Client: What stands out at this site is an arginine on a strand of the target, lying among greasy neighbours and close to a helix crowded with charge. The target is a cytotoxin from Selenomonadales, possibly one domain of it, and the binder is a nanobody. Residues are numbered straight along each chain.
Target sequence: MPKISRSDKFIKELRKLVGKGVLTIEQVEKFLRLIEENPRHPSLRIKKIQGTADIFEASVNMSVRVSFQYIKPDTVYLRNIGEHDMTLKRP
Starting nanobody: QVQLVESGGGLVQAGGSLRLACIASGRTDSLKAMAWFRQAPGKEREFVAAIALLIERTYYGESVKGRFTISRDNAKNTVYLQMNRLKPEDTAVYFCAAPPPYSFDGEEEEKYVFWGQGTQVTVSS

Backbone model:
């Protein structure tokens, strides 16, 4: 199972999205379980962010995305979480 | 190999506040949660609060909701329990606990394998 770490910015963004009502804590917990247990699950819709060497995007729900990196040997580093347009602008 | 050390216990009058701290050391990088339990004399150990460390989701026992706040300080591997509006019924030894590496939290004490030695909180009327 990968280790999961995250930026301080990720937590601040997560709190804002939950406060706006576009994201629930339960959705984030499901996302984290999928990343740990079944990272190839198609609902994650993982894709590389164009214009970056090693930053990827995954889906949490219909409108919310997470940008992340794989850090060897075993870490998924969560960078940003936001509504779709924001994660593409600030990967 | 995780060691937990509590601090901040003491004697306080009803209506007062205390802040407990739990410092984790050792192999803490795979811990997903930390929790507080308490045990009053002659009673079973009772769940107080837990925090999921990555996303800082918190859970509270019914008897402490609205009065106690669990939080963390990532820089120091420290979890806090802020206890406000204390009542004599809150008198207990408070224990910090953590589940095995990579395991999730819960209210059941059986999920927790690392335990501190406890800190006494006494609330006088």
């Amino acid at each position: 199972m990968p280790k999961i770490s995250r930026s301080d910015k990720f937590i601040k963004e997560l709190r804002k999205l939950v406060g706006k009502g576009v994201l629930t804590i339960e959705q984030v917990e499901k996302f984290l379980r999928l990343i740990e247990e079944n990272p190839r699950h198609p609902s994650l819709r993982i894709k590389k962010i164009q214009g970056t060497a090693d930053i990827f995007e995954a889906s949490v729900n219909m409108s919310v995305r997470v940008s992340f990196q794989y850090i060897k040997p075993d870490t998924v580093y969560l960078r940003n979480i936001g509504e779709h347009d924001m994660t593409l602008k600030r990967p | 190999q995780v060691q937990l050390v509590e601090s901040g216990g003491g004697l306080v009058q009803a209506g007062g506040s205390l802040r407990l701290a739990c410092i984790a050391s050792g192999r803490t990088d795979s811990l997903k949660a930390m929790a507080w339990f308490r045990q009053a004399p002659g009673k079973e150990r009772e769940f107080v609060a837990a925090i999921a460390l990555l996303i800082e989701r918190t859970y509270y026992g019914e008897s402490v909701k609205g009065r106690f706040t669990i939080s963390r300080d990532n820089a120091k591997n420290t979890v806090y329990l802020q206890m406000n509006r204390l009542k004599p019924e809150d008198t207990a030894v408070y224990f910090c606990a953590a589940p095995p590496p990579y395991s999730f939290d819960g209210e059941e004490e059986e999920k927790y394998v690392f335990w501190g030695q406890g800190t006494q909180v006494t609330v006088s009327s």

Client: Which arginine is it, and how does the starting nanobody meet it?

Consultant: It is the target's R6. The binder's L54, in CDR2, lies against the target's I4, S5, R6 and L32, and its backbone hydrogen-bonds to R6. Next door, the binder's I55 rests on the target's L14, I25 and E29. Charge pairs surround this patch: binder K32 with target E36, binder E56 with target R6 and R15, and binder R57 with target E29. In CDR3, binder F104 touches target R33. All of this is modelled: the structures and the shifts in binding alike come from computation, not from experiment.

Client: The first round is L54->Y, in the middle of CDR2. What happens?

Consultant: It is predicted to weaken binding, so the starting design stays the current lead. The leucine had a snug greasy contact with I4 and L32 of the target. Tyrosine is bulkier and carries a polar hydroxyl, which probably suits that spot less well. The model can't settle on a placement for the variant, so its new contacts can't be read.

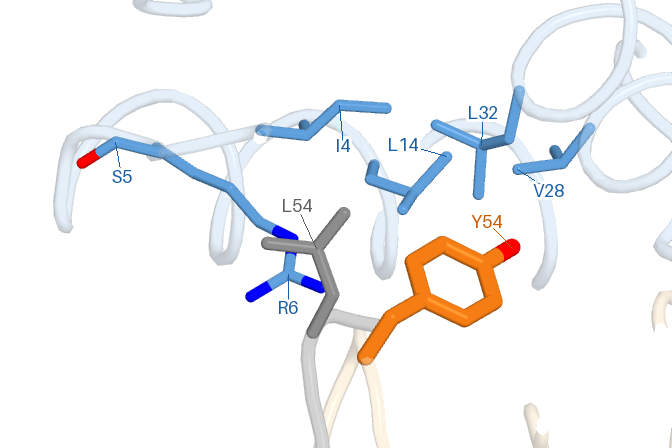
L54->Y in close-up, with the old side chain gray, the new one orange and target residues including I4, S5, R6 and L32 blue. Throughout, dashed lines are the polar contacts of just the one model drawn; a bond that most other predictions lack is treated as absent in the text.

Client: Next, three substitutions together: D29->L in CDR1, with L54->Q and I55->E in CDR2?

Consultant: Weaker binding is predicted for the trio, and the current lead is unchanged. D29 had no steady contact with the target, while L54 and I55 both sat on greasy residues. Swapping those two for polar or charged side chains likely costs hydrophobic contact, though the round can't divide the blame, and again no reliable pose emerges.

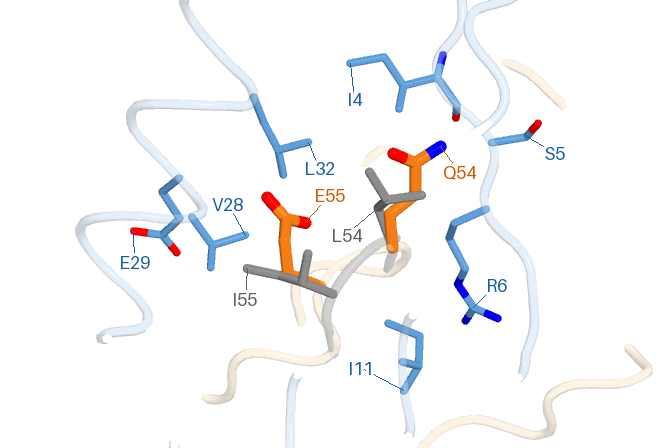
L54->Q and I55->E laid onto the earlier design's pose, near target residues I4, R6, I11 and E29.

Client: And L53->F, I55->K and R57->E, all in CDR2?

Consultant: This set, too, is predicted to weaken binding, and it is not carried forward. Before the change, L53 only grazed the target's R6, I55 covered L14 and I25, and R57 paired with E29 while resting on I25. Glutamate at 57 would put a negative charge near the target's own E29, a plausible source of repulsion. The variant's pose is uncertain, and the three effects can't be separated.

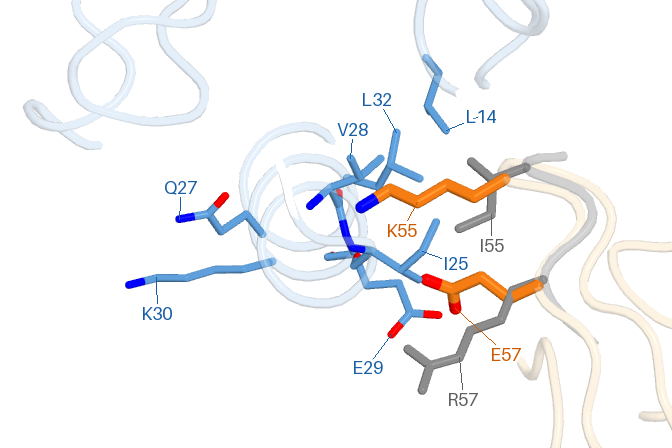
I55->K and R57->E laid onto the earlier design's pose, near target residues L14, I25 and E29.

Client: What about R57->H alone?

Consultant: Binding is predicted to strengthen, and H57 enters the current lead. That is surprising on charge alone, because the salt bridge to the target's E29 disappears. The histidine still packs on I25, and the binder's Y59 now hydrogen-bonds to E29, which may make up for the lost pairing. F104 lets go of R33. These contacts don't fully account for the gain.

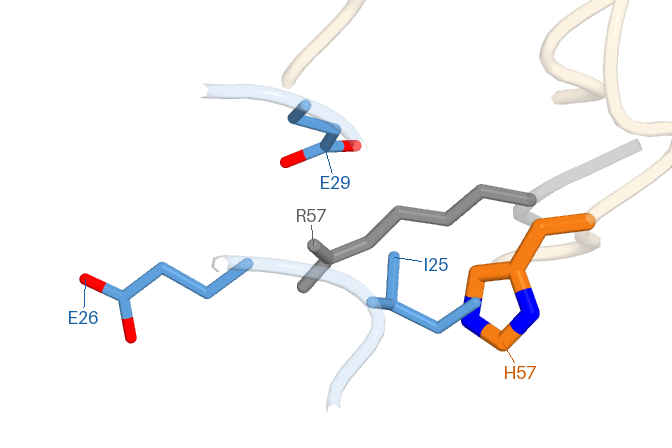
R57->H beside target residues I25, E26 and E29.

Client: Then I55->L, one greasy side chain for another?

Consultant: Essentially no change in binding is predicted, so I55 stays. In the current lead, isoleucine touches the target's I11, L14, I25 and V28; leucine touches V28 and L32 instead, and F104 loses its contact with L32. The two side chains are equally greasy and similar in size, which probably explains the tie.

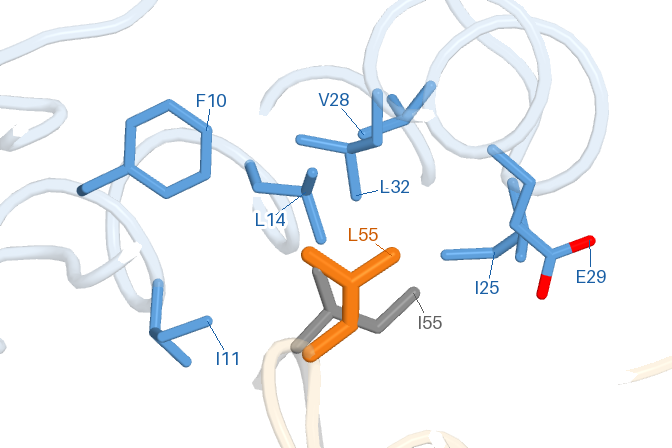
I55->L among target residues I11, L14, I25, V28 and L32.

Client: Y102->F, in CDR3, removes just a hydroxyl. Does it matter?

Consultant: Not noticeably: predicted binding is about level, and the current lead keeps Y102. The tyrosine lies against the target's M1 and E36, and phenylalanine keeps only M1. In this setting the hydroxyl seems to contribute little.

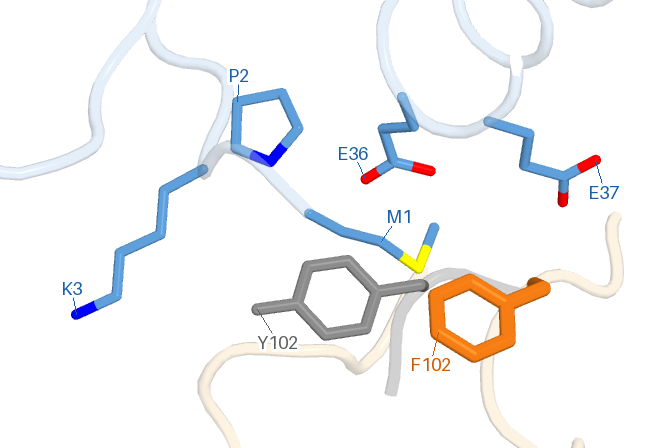
Y102->F near target residues M1, K3, E36 and E37.

Client: Suppose Y102->F comes with H57->Y and E107->Y?

Consultant: The prediction is again roughly even, and nothing is adopted. Y57 rests on the target's I25 just as H57 did, so one aromatic ring appears to stand in for the other. F102 keeps M1 but not E36, residue 107 has no steady contact either way, and F104 loses L32.

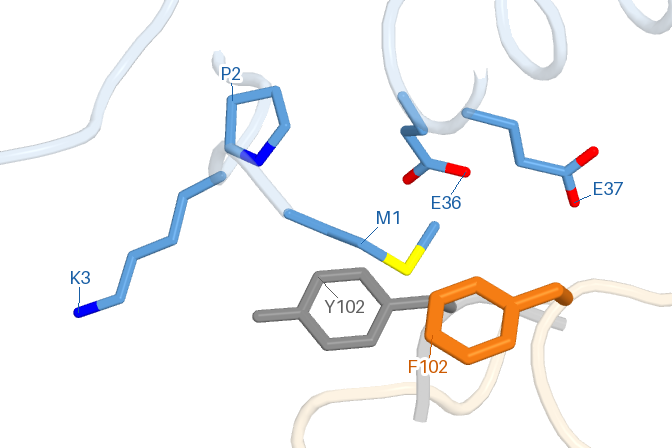
Y102->F, from the round that also changes positions 57 and 107, near target residues M1, K3, E36 and E37.

Client: L54->T with H57->V?

Consultant: Binding is predicted to weaken greatly, and the current lead stands. L54 had been covering I4, R6 and L32 of the target, and H57 had been on I25. Threonine is smaller and more polar than leucine, so it probably fills the greasy spot poorly. Valine may contribute to the loss as well; the pose is too uncertain to tell.

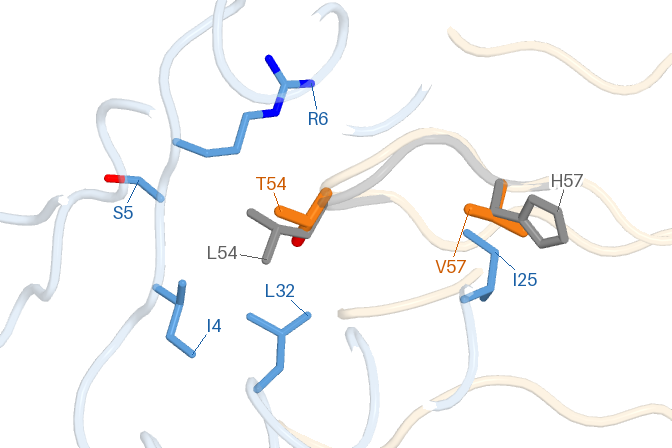
L54->T and H57->V laid onto the earlier design's pose, near target residues I4, R6, I25 and L32.

Client: L53->A, L54->D and H57->R?

Consultant: Here as well, a large predicted loss of binding, and none of the three is kept. L53 had no steady contact, whereas L54 and H57 sat on the target as before. Aspartate offers charge where leucine offered grease, a poor match for I4 and L32 even with R6 close by. With no dependable pose, the share of each substitution stays open.

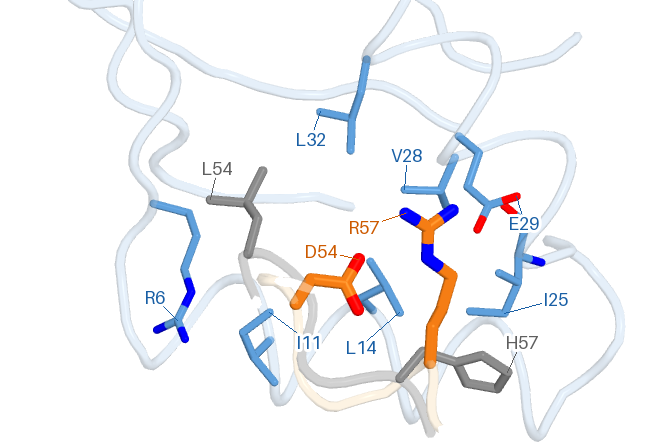
L54->D and H57->R laid onto the earlier design's pose, near target residues R6, I25, E29 and L32.

Client: M34->V in CDR1, H57->Y, and P99->L in CDR3?

Consultant: Predicted binding barely moves, and the current lead is retained. Y57 holds the target's I25 as the histidine did, which fits an aromatic ring being what counts there. Positions 34 and 99 have no steady contact before or after. Binder Y102 shifts from M1 to L32, while F104 gives up L32.

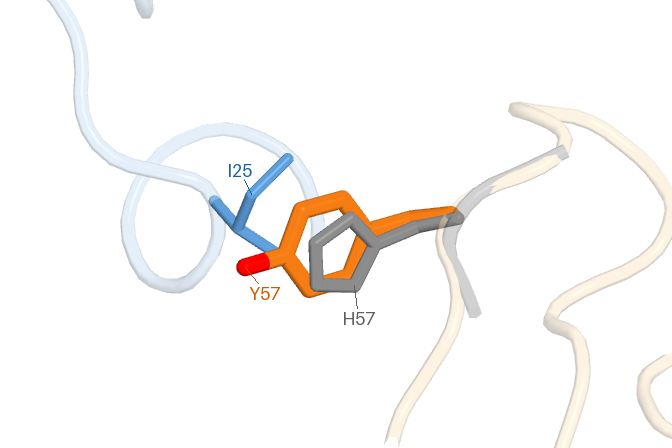
H57->Y against target residue I25.

Client: D29->L, I55->T and F104->Y?

Consultant: Binding is predicted to fall sharply, so the current lead remains. In it, D29 forms a salt bridge with the target's K3, I55 covers I11, L14, I25 and V28, and F104 meets L32. Leucine can't pair with K3, and threonine is a smaller, more polar cover for the greasy cluster; either could hurt. The variant has no trustworthy pose, so the cause can't be pinned down.

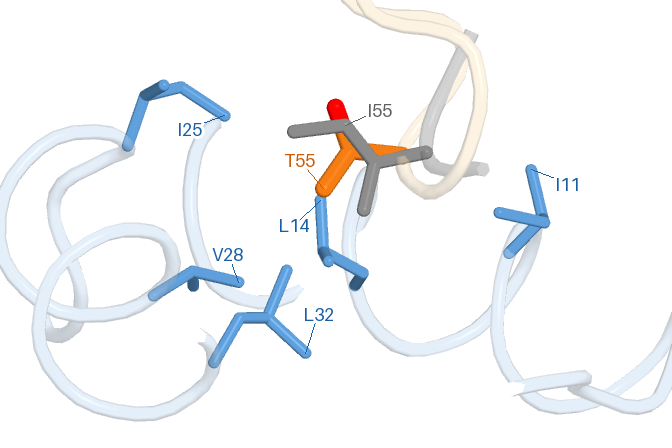
I55->T near target residues I11, L14, I25, V28 and L32.

Client: A52->L in CDR2, with P101->R and S103->T in CDR3?

Consultant: Much stronger binding is predicted, and all three join the current lead. None of the old side chains had a steady contact. Now L52 packs on the target's E29, and R101 forms a salt bridge with E37, though it also sits near the like-charged R33. T103 makes only a glancing contact. Y102 moves from M1 to L32 and R33, D29 packs on K3, I55 leaves I25, and F104 leaves L32. The new charge pair is a likely contributor, but the round doesn't isolate it.

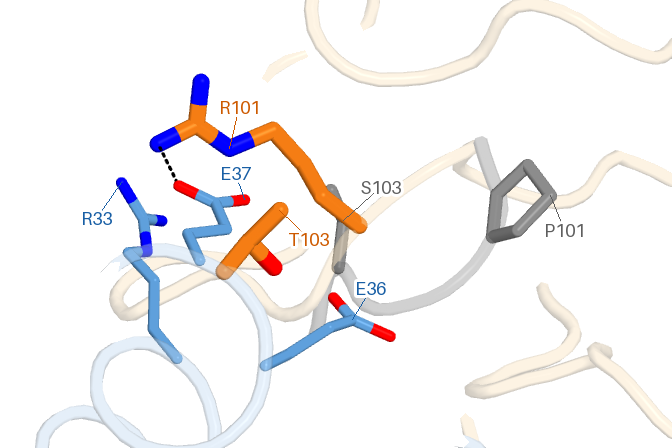
P101->R and S103->T near target residues R33, E36 and E37, with the old binder laid onto the new pose.

Client: Y102->F again, now in this new setting?

Consultant: This time it is predicted to weaken binding, and Y102 stays. Phenylalanine still touches the target's L32, R33 and E36, and its backbone even gains a hydrogen bond to R33, so the listed contacts don't explain the loss. The hydroxyl may matter more now that the residue sits among charged side chains.

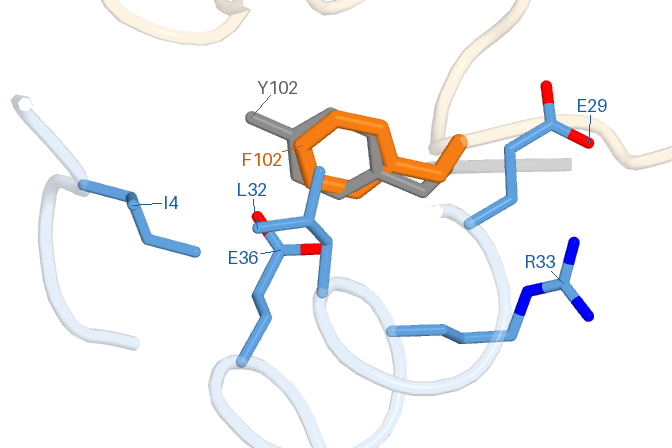
Y102->F near target residues L32, R33 and E36.

Client: E56->Y in CDR2 with F104->T in CDR3?

Consultant: The pair is predicted to strengthen binding, and both enter the current lead. E56 had a salt bridge with the target's R15; Y56 instead hydrogen-bonds to R6 and packs on I11. F104 had lain on E29 and K30, and the smaller T104 keeps only E29. The backbone of Y102 gains a hydrogen bond to E36. Tyrosine can serve a polar and a greasy neighbour at once, which may help, but the two substitutions weren't separated.

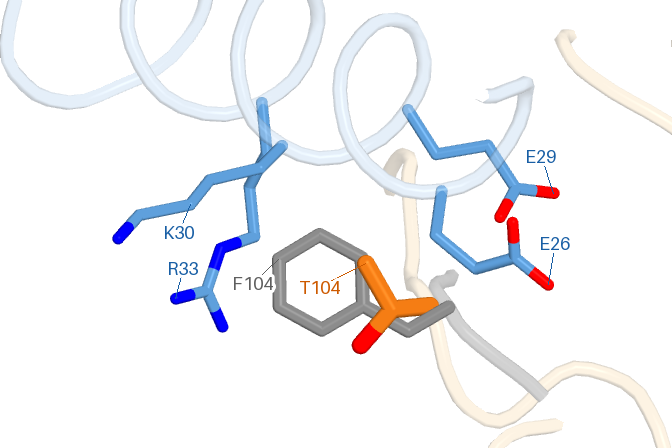
F104->T near target residues E29, K30 and R33.

Client: Y102->F on this version?

Consultant: A large predicted weakening, so the tyrosine stays. F102 keeps L32 and E36 of the target, adds I4 and a backbone hydrogen bond to R33, but drops its packing on R33; D29 also loses K3. Losing the hydroxyl in this charged setting is again the likeliest reason, though the contacts don't prove it.

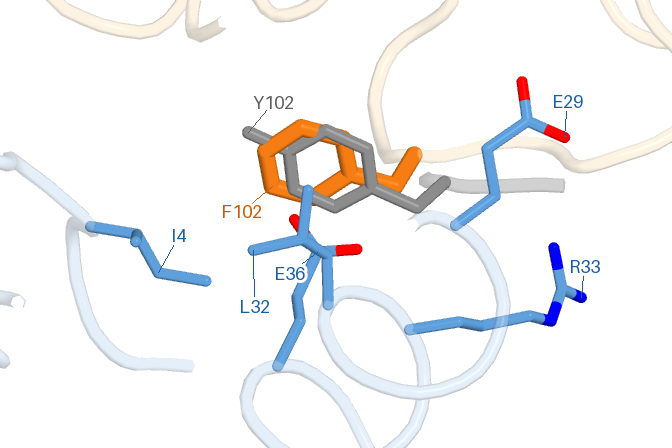
Y102->F near target residues I4, L32, R33 and E36.

Client: And Y102->F with L31->I and M34->V, both in CDR1?

Consultant: Binding is again predicted to drop heavily, and the current lead holds. Positions 31 and 34 have no steady contact before or after. F102 keeps every contact the tyrosine had and adds I4, while D29 loses K3. The missing hydroxyl remains a reasonable suspect, but contacts alone don't explain the size of the drop.

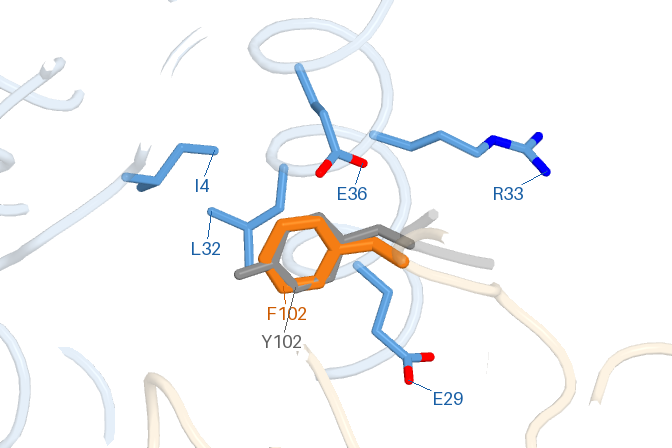
Y102->F, from the round that also changes positions 31 and 34, near target residues I4, L32, R33 and E36.

Client: So which design finishes as the best?

Consultant: The one carrying R57->H, A52->L, P101->R, S103->T, E56->Y and F104->T, with much stronger predicted binding than the start.
Final nanobody: QVQLVESGGGLVQAGGSLRLACIASGRTDSLKAMAWFRQAPGKEREFVAAILLLIYHTYYGESVKGRFTISRDNAKNTVYLQMNRLKPEDTAVYFCAAPPRYTTDGEEEEKYVFWGQGTQVTVSS

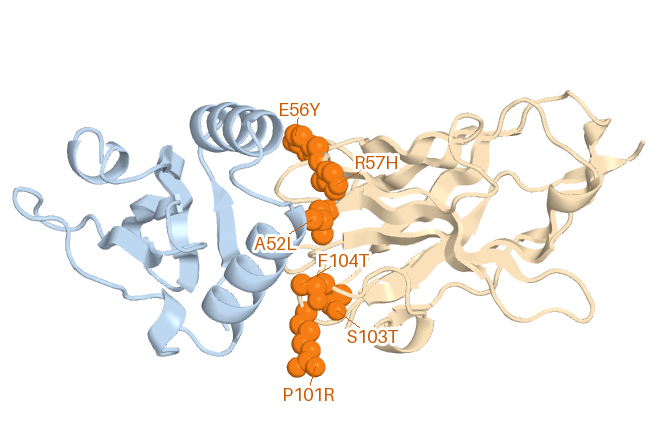
The whole final complex, target pale blue and binder pale orange, with the side chains that differ from the start as orange spheres.

Client: What does this target want from a binder?

Consultant: The predictions favor a greasy centre ringed by matched charges. At 54, they favor leucine against the target's I4, R6 and L32: tyrosine alone is predicted to weaken binding, and every set containing glutamine, threonine or aspartate there does too. At 55, isoleucine and leucine come out level, while glutamate, lysine and threonine appear only in weakened sets. At 57, a ring on I25 looks best: histidine beats arginine directly, and tyrosine holds level in mixed sets.

Client: And around that centre?

Consultant: Keep tyrosine at 102, beside the target's L32, R33 and E36; phenylalanine is tolerated early but costly in the later designs. Arginine at 101 facing E37, leucine at 52 by E29, and tyrosine at 56 by R6 and I11 all arrive in favorable sets, so their separate worth is unproven. Binder K32 with target E36, and D29 with K3, look worth keeping, though neither pair is tested alone. What to avoid is polar or charged side chains at 54, and probably negative charge facing the target's E29.